Client: A loop glycine, with no side chain to shield its backbone, marks the site on my target, glutathione S-transferase GST-6.0 from Pseudomonadota.

The target sequence is: MTITLYHAPGACSIATYVSLLEAGADFDVELISLAKKEQTSDRYKALNPKQKVPYLVVDGKGLSENAAILTWIASTYPDANLLPKDTFERARAISHMNWFSSGMHPHITRHFRTAKFCEIESAHEDIKAKAKAMFFEQMALVEQELDGRTWFFDHNTACDAYFFWVYDRALREDFDLSEFRNCTAHYEAMKERPNVQKALAHTQ

My starting nanobody is: EVQLVESGGGLVQAGGSLRLSCVASGITLGDEITAWYRQPPGNERDWVATIQGGSTYYADSVKGRFTVSRDNAKNTLYLQMNSLEPEDTATYYCWDALHKIWGQGTLVTVSS

Predicted complex (target, then binder):
Amino acid sequence: MTITLYHAPGACSIATYVSLLEAGADFDVELISLAKKEQTSDRYKALNPKQKVPYLVVDGKGLSENAAILTWIASTYPDANLLPKDTFERARAISHMNWFSSGMHPHITRHFRTAKFCEIESAHEDIKAKAKAMFFEQMALVEQELDGRTWFFDHNTACDAYFFWVYDRALREDFDLSEFRNCTAHYEAMKERPNVQKALAHTQ
Amino acid sequence: EVQLVESGGGLVQAGGSLRLSCVASGITLGDEITAWYRQPPGNERDWVATIQGGSTYYADSVKGRFTVSRDNAKNTLYLQMNSLEPEDTATYYCWDALHKIWGQGTLVTVSS
């Protein structure tokens, strides 16, 4: 089985990279520079018409969407326990990954890429303020959920790798996350993991 | 031996149609990513179309005019090219992502 991960430093593909490492998978990493717009190259478009990372190619077959890729990794490497084994708890973990992808990530994007959503310059500050407020509402829910816990479940899962990125991306937007002490503890615990350190170091 | 062999190229008038074939030998095409590229004279190779499973995708320059398909029973990838223009003049190549191999190419020349 031949696995290639298409990854961009700083992108949510870090969650995929970390999860492949935790799985003990044998895989190749192809770096895609978003700064150089390599995601729009003819070579990458031929493989991935969505022009985004992460993208996984397994035996010549492509799979996009972080939550789907993380689920595939967990199913392919069941001994790594990247998702709960109980069917309902597994669904709760998939629910968390979708919450991060559709309920949290887009608020950061609206703050970061406001002009993509609205050409009216005078509306931009209101859109940014609203996006930040909506993101903080979700962070408050995560903060409550992590109370008295190290991880979202009984052990480290792909959900933790995904939320690690959500938190990290928010820091890079200069959001003050100091009120979210449990989320900060989670982020710091993830940074101590050897496979997280390895994935973060791979920038070129 | 393992190879992809394109055929069906030739000279055609603007507005005309051609159907290119890419026959695989030594391997069996499945549902993996396979694609058509083209290299205009003196230029770099450009992506044209991709098929993966039942889904097809096209470069903007050919969308609506070209159709990619695959017949696994014949082990063949096709490119139907309609409403051809002189800008479509190129050597056309097929590519298979599973085996990471290219065909040798077939020349299409579109005259005005």
């Amino acid at each position: 089985m031949t696995i290639t991960l298409y990854h961009a430093p700083g992108a949510c593909s870090i969650a995929t990279y970390v999860s492949l490492l935790e799985a003990g998978a044998d895989f190749d990493v192809e770096l895609i520079s978003l700064a150089k717009k390599e995601q729009t190259s003819d070579r990458y478009k031929a493989l991935n018409p969505k022009q985004k990372v992460p993208y996984l190619v397994v035996d010549g077959k492509g799979l996009s969407e972080n939550a789907a890729i993380l689920t595939w990794i967990a199913s392919t490497y069941p001994d790594a326990n990247l998702l709960p084994k109980d069917t309902f708890e597994r669904a709760r973990a998939i629910s968390h990954m979708n919450w991060f992808s559709s309920g949290m990530h887009p608020h950061i994007t609206r703050h970061f890429r406001t002009a993509k959503f609205c050409e009216i310059e005078s509306a931009h500050e209101d859109i940014k303020a609203k996006a930040k407020a909506m993101f903080f509402e979700q962070m408050a829910l995560v903060e409550q959920e992590l109370d008295g816990r190290t991880w979202f479940f009984d052990h480290n899962t792909a959900c933790d790798a995904y939320f690690f990125w959500v938190y990290d991306r928010a820091l890079r937007e200069d959001f003050d996350l100091s009120e979210f002490r449990n989320c900060t503890a989670h982020y710091e615990a993830m940074k101590e993991r050897p496979n997280v350190q390895k994935a973060l170091a791979h920038t070129q | 031996e393992v190879q992809l062999v394109e055929s069906g190229g030739g000279l055609v008038q603007a507005g005309g149609s051609l159907r290119l074939s890419c026959v695989a030998s030594g391997i069996t095409l499945g549902d993996e990513i396979t694609a058509w590229y083209r290299q205009p004279p003196g230029n770099e190779r450009d992506w044209v179309a991709t098929i993966q499973g039942g889904s097809t995708y096209y470069a903007d320059s050919v969308k609506g005019r070209f159709t990619v398909s695959r017949d696994n029973a014949k082990n063949t990838l096709y490119l139907q090219m309609n409403s051809l223009e002189p800008e479509d003049t190129a050597t056309y190549y097929c590519w298979d992502a599973l085996h990471k191999i290219w065909g040798q190419g077939t020349l299409v020349t579109v005259s005005s």

How do they meet?

Consultant: Every structure and outcome here is computed, not measured. With each chain numbered sequentially, that glycine is target G60, and it shares a backbone hydrogen bond with binder I33. Binder W47 and T50 rest against a target helix around A46.

Client: What does Y57H in the binder's CDR2 do?

Consultant: It gives a better predicted binder and becomes the baseline. Tyrosine only lies against target P49. Histidine keeps that contact and adds hydrogen bonds to the backbone of target K45 and A46, probably because its compact ring puts polar nitrogens near the helix end.

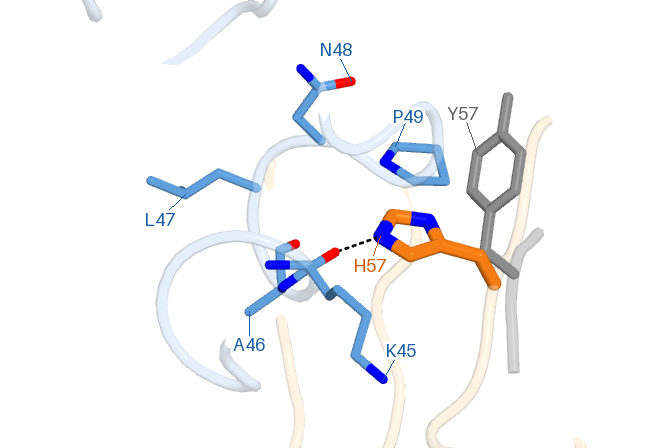
Binder Y57H beside target K45, A46 and P49, with the old side chain gray, the new one orange and target residues blue. Each close-up shows one of several predicted models, with close polar atoms joined by dashes; the text counts only contacts that most of the models share.

Client: And Q52N, in the same loop?

Consultant: This candidate scores below the baseline, so Q52 stays. Glutamine hydrogen-bonds to the backbone of target G62, whereas asparagine bonds to target Y55 instead. One carbon shorter, it may be unable to reach the original partner.

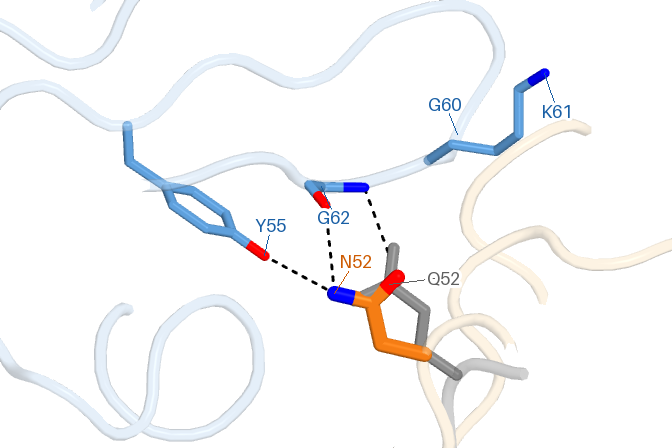
Binder Q52N near target Y55 and G62.

Client: What about reversing a charge in CDR1 with E32R?

Consultant: It scores about level and is not kept. Both side chains lean on target G60, and arginine adds a hydrogen bond to the backbone of target D59. An extra bond may bring little if it merely replaces one to water.

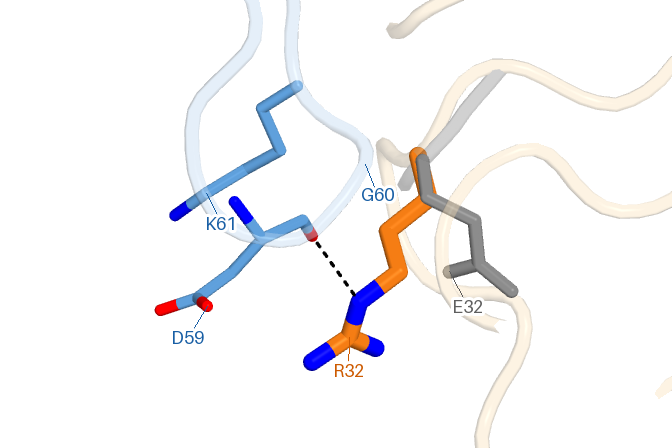
Binder E32R beside target D59, G60 and K61.

Client: How does L98H in CDR3 fare?

Consultant: Predicted binding is essentially unchanged, and L98 remains. Histidine sits against target D59 just as leucine does, with no new hydrogen bond from its polar ring.

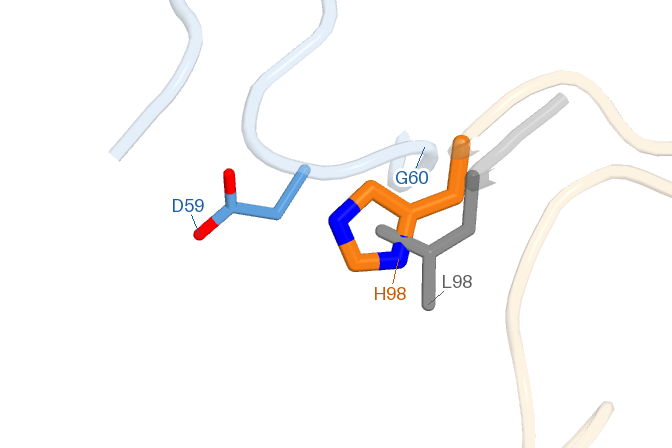
Binder L98H next to target D59 and G60.

Client: What happens with H57Y+L98Y?

Consultant: The pair is a much poorer predicted binder and is dropped. Binder position 57 still meets target P49 but loses its bonds to K45 and A46. Binder Y98 touches target G60 as well as D59, and binder Y37, W47 and Q52 gain contacts, yet these do not compensate. Undoing the histidine probably contributes, though L98Y may share the blame.

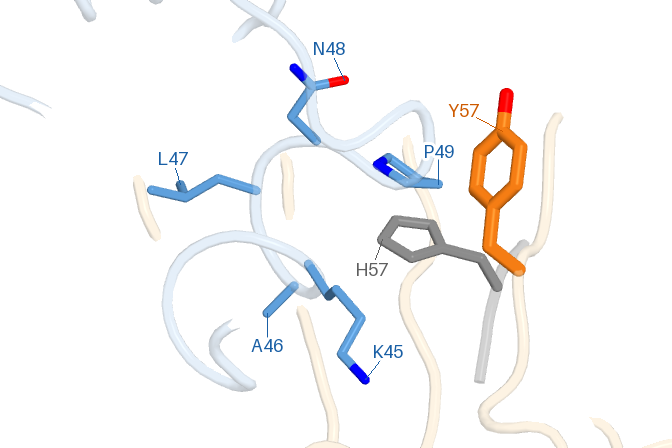
Binder H57Y beside target K45, A46 and P49.

Client: And I33N in CDR1?

Consultant: It scores far below the baseline, so I33 stays. Isoleucine nestles against target L47 while its backbone bonds to G60; with asparagine, the nanobody cannot be placed reliably. Asparagine has the same backbone groups, which suggests that the nonpolar side chain is what helps seat this loop.

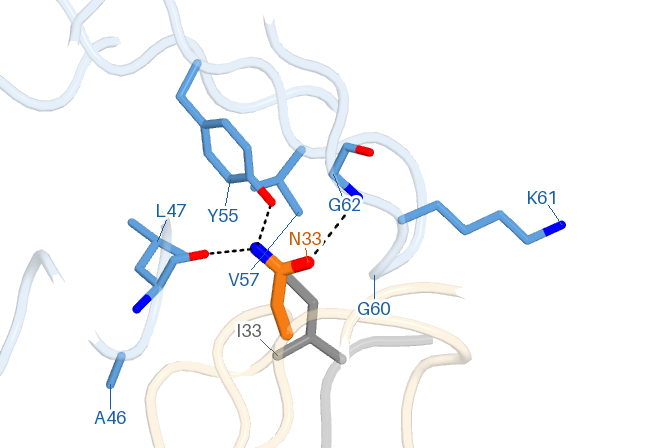
Binder I33N among target L47, V57 and G60.

Client: What does E32N do next door?

Consultant: It makes a poorer predicted binder, and E32 is retained. Asparagine keeps the contact with target G60, and binder I33 even gains one with target V57. The contacts do not explain the decline.

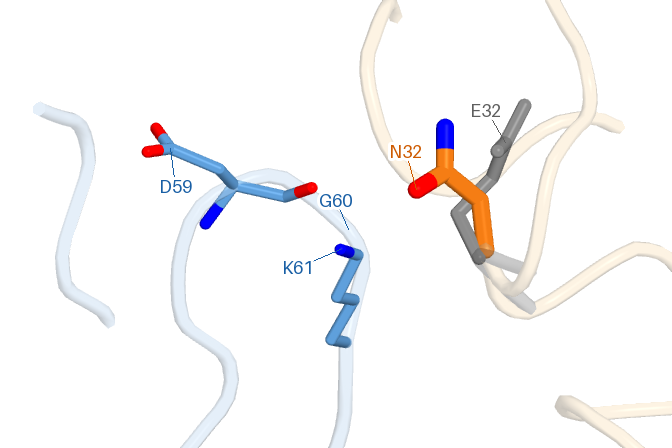
Binder E32N near target D59, G60 and K61.

Client: How about I33Q+L98E?

Consultant: That candidate falls far below the baseline and is discarded. No dependable arrangement replaces the one with binder I33 on target L47 and binder L98 on target D59. Glutamine may be too polar for the leucine, and glutamate may repel the aspartate, but the effects cannot be separated.

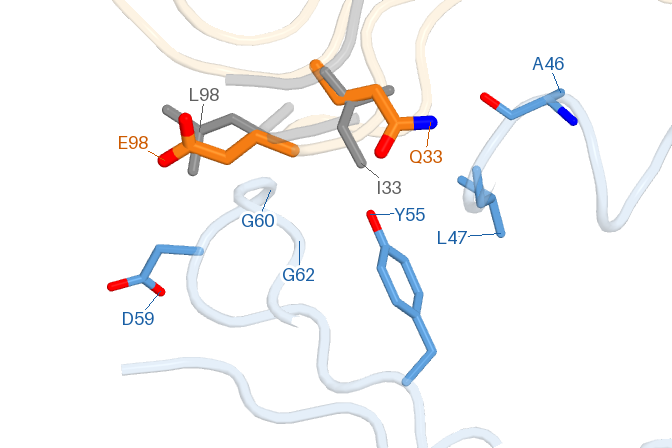
Binder I33Q+L98E laid onto the baseline's pose, near target L47, D59 and G60.

Client: What comes of A97Y in CDR3?

Consultant: It scores above the baseline and is carried forward. Alanine only grazes target G60. Tyrosine reaches target Y6, L47 and V57 and hydrogen-bonds to Y6, so its ring seems to cover a nonpolar patch that alanine leaves open. Binder I33 also gains contact with target V57 and G60, and binder Q52 bonds to the backbone of target L47.

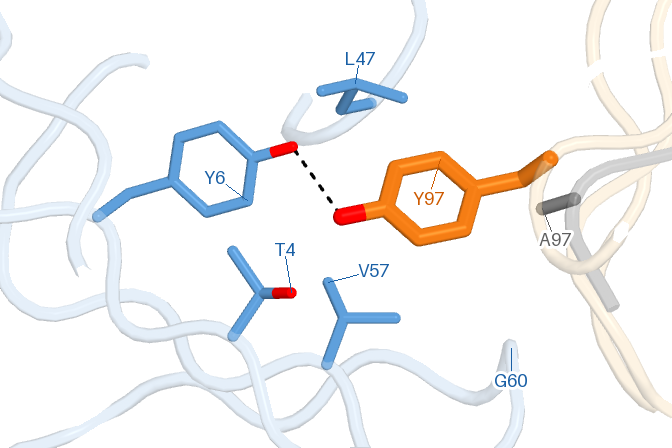
Binder A97Y among target Y6, L47 and V57.

Client: And I33T+L98Y?

Consultant: This is a far poorer predicted binder, so neither mutation stays. In the baseline, binder I33 lies on target V57 and G60, and binder L98 on target T2, D59 and G60. The candidate has no convincing docked position. Threonine branches like isoleucine but is smaller and more polar, which may suit V57 badly, although the tyrosine could also matter.

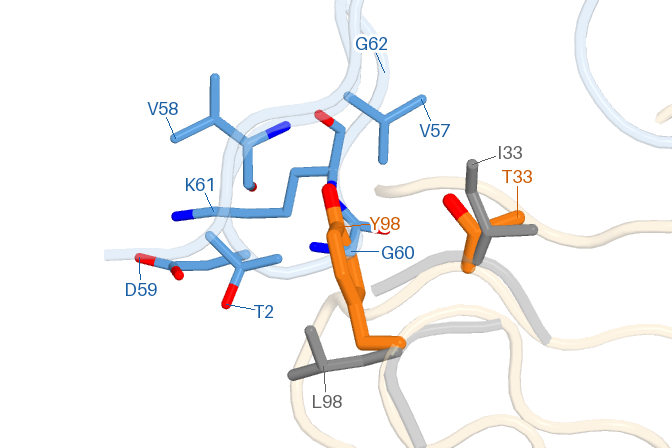
Binder I33T+L98Y overlaid on the baseline's pose, near target T2, V57, D59 and G60.

Client: What does L98H do with Y97 beside it?

Consultant: The two designs roughly tie, and leucine stays. Histidine keeps the contacts with target D59 and G60 but loses T2, suggesting that this contact matters little.

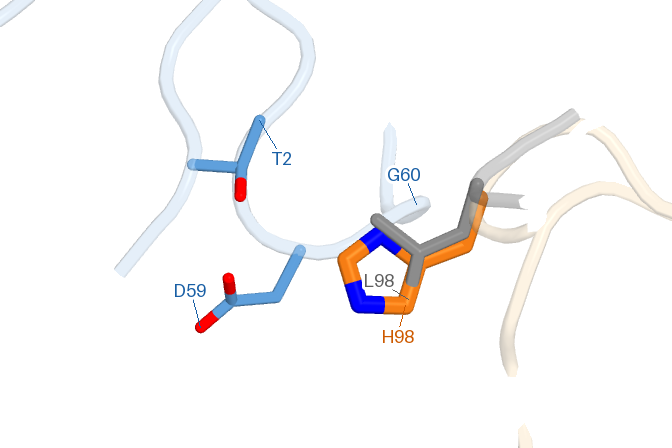
Binder L98H beside target T2, D59 and G60.

Client: What about D31L+I33T, both in CDR1?

Consultant: They score far below the baseline and are set aside. Binder D31 normally touches target K61, where opposite charges may help, and binder I33 meets target V57 and G60. With the acid removed and the isoleucine made polar, no trustworthy complex emerges. I33T is common to this pair and the previous one, but it is never tested alone.

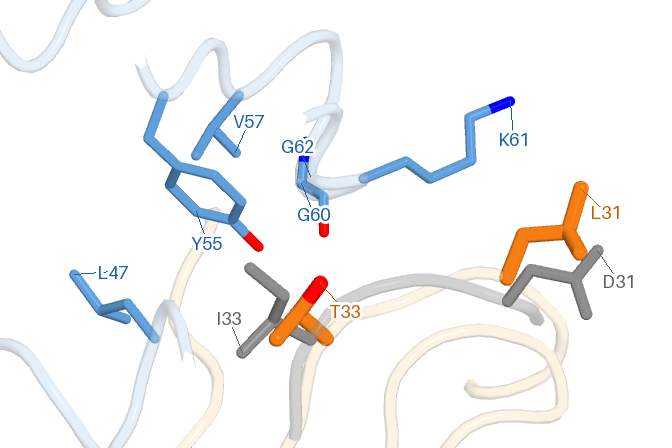
Binder D31L+I33T placed on the baseline's pose, near target V57, G60 and K61.

Client: How does H57D compare?

Consultant: It is a much poorer predicted binder, so H57 remains. Aspartate still touches target P49, and binder T50 gains packing against target A46, but the bonds from position 57 to the K45 and A46 backbone vanish. A likely reason is that backbone carbonyls there need a hydrogen-bond donor, which charged aspartate cannot supply.

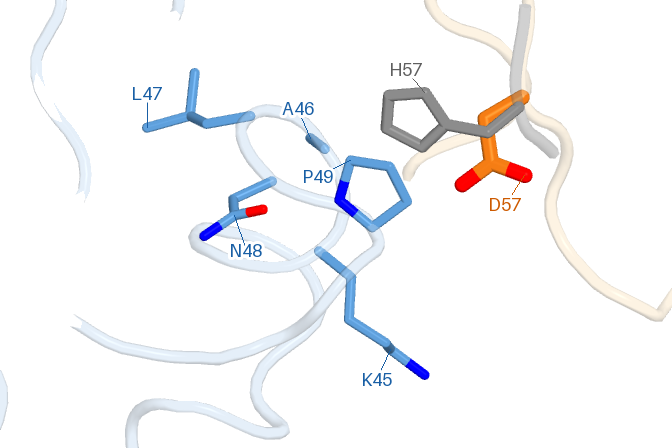
Binder H57D beside target K45, A46 and P49.

Client: And H57F+Y97P?

Consultant: The pair lands far below the baseline and is not adopted. Its placement on the target is uncertain. Phenylalanine cannot make histidine's hydrogen bonds, while proline removes the aromatic ring covering target Y6, L47 and V57 and may bend CDR3. Either mutation could be responsible.

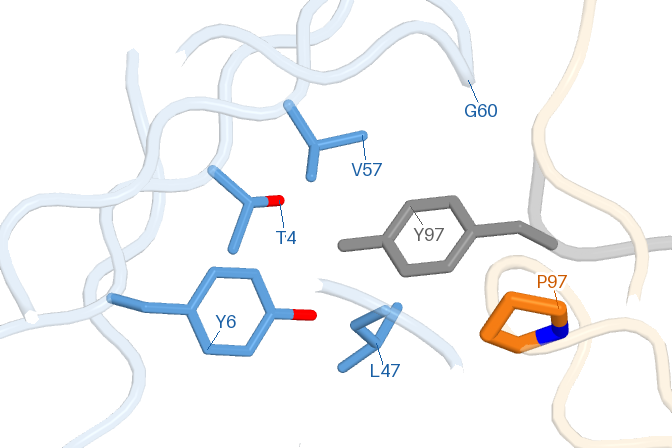
Binder Y97P near target Y6, L47 and V57.

Client: What does Y97R do alone?

Consultant: Predicted binding is far poorer, and Y97 stays. The tyrosine's packing and its bond to target Y6 give way to a model with no reliable binding position. Size alone seems insufficient, as a flexible, charged side chain is probably a poor match for this nonpolar patch.

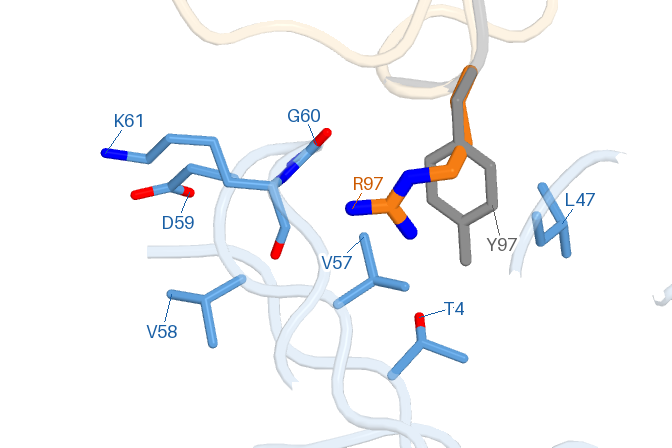
Binder Y97R superimposed on the baseline's pose, near target L47, V57 and D59.

Client: What about E32R+A35I in CDR1?

Consultant: That candidate is a better predicted binder, and both mutations are kept. Binder R32 lies against target D59 as well as G60. Binder A35 has no steady contact, whereas I35 brushes target A46 and L47, and binder W95 loses its contact with L47. Since E32R alone is neutral on an earlier baseline, isoleucine may help by filling space, but no candidate isolates it.

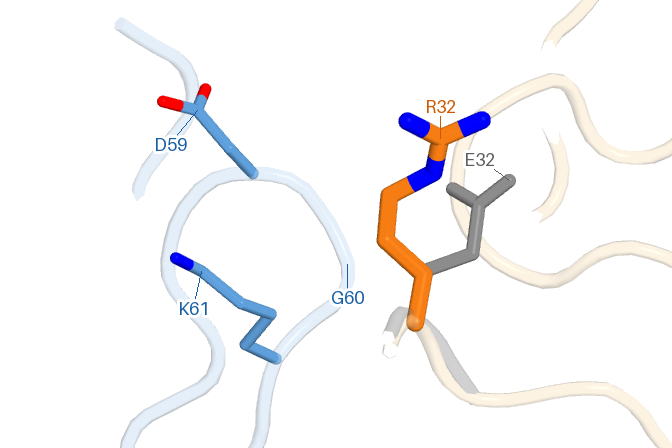
Binder E32R alongside target D59, G60 and K61.

Client: Which design comes out best overall?

Consultant: The one carrying E32R+A35I+Y57H+A97Y, a far better predicted binder than the start, with a confidently modelled interface.

Its sequence is: EVQLVESGGGLVQAGGSLRLSCVASGITLGDRITIWYRQPPGNERDWVATIQGGSTHYADSVKGRFTVSRDNAKNTLYLQMNSLEPEDTATYYCWDYLHKIWGQGTLVTVSS

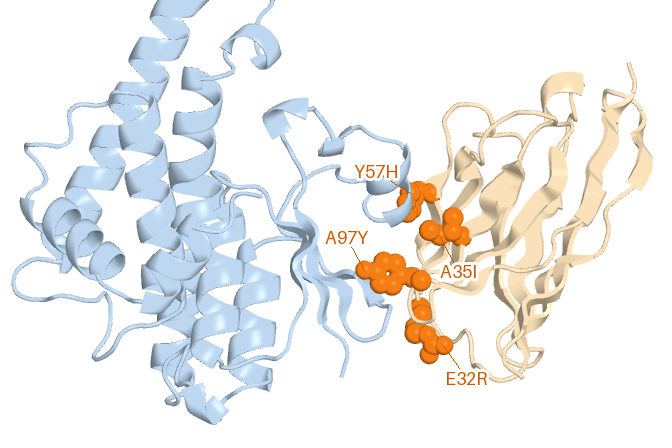
The whole final complex, with the target pale blue, the binder pale orange and side chains that differ from the start as orange spheres.

Client: So what does this target want from a binder?

Consultant: The predictions favor nonpolar cover for the patch around target L47 and V57, together with hydrogen bonds to nearby backbone. On the binder, that means tyrosine at 97, reaching target Y6, and isoleucine at 33, paired with the G60 backbone. They also favor histidine at 57 for the backbone of target K45 and A46, and glutamine over asparagine at 52, where it finally bonds to target L47, Y55 and G62. Binder W47 and T50 hold the helix, though no mutation tests them.

Elsewhere the predictions allow some choice: binder position 98 accepts leucine or histidine, and 32 accepts glutamate or arginine, with R32 and I35 favored together. They argue against polar replacements at 33, aspartate or tyrosine at 57, arginine at 97 and asparagine at 32.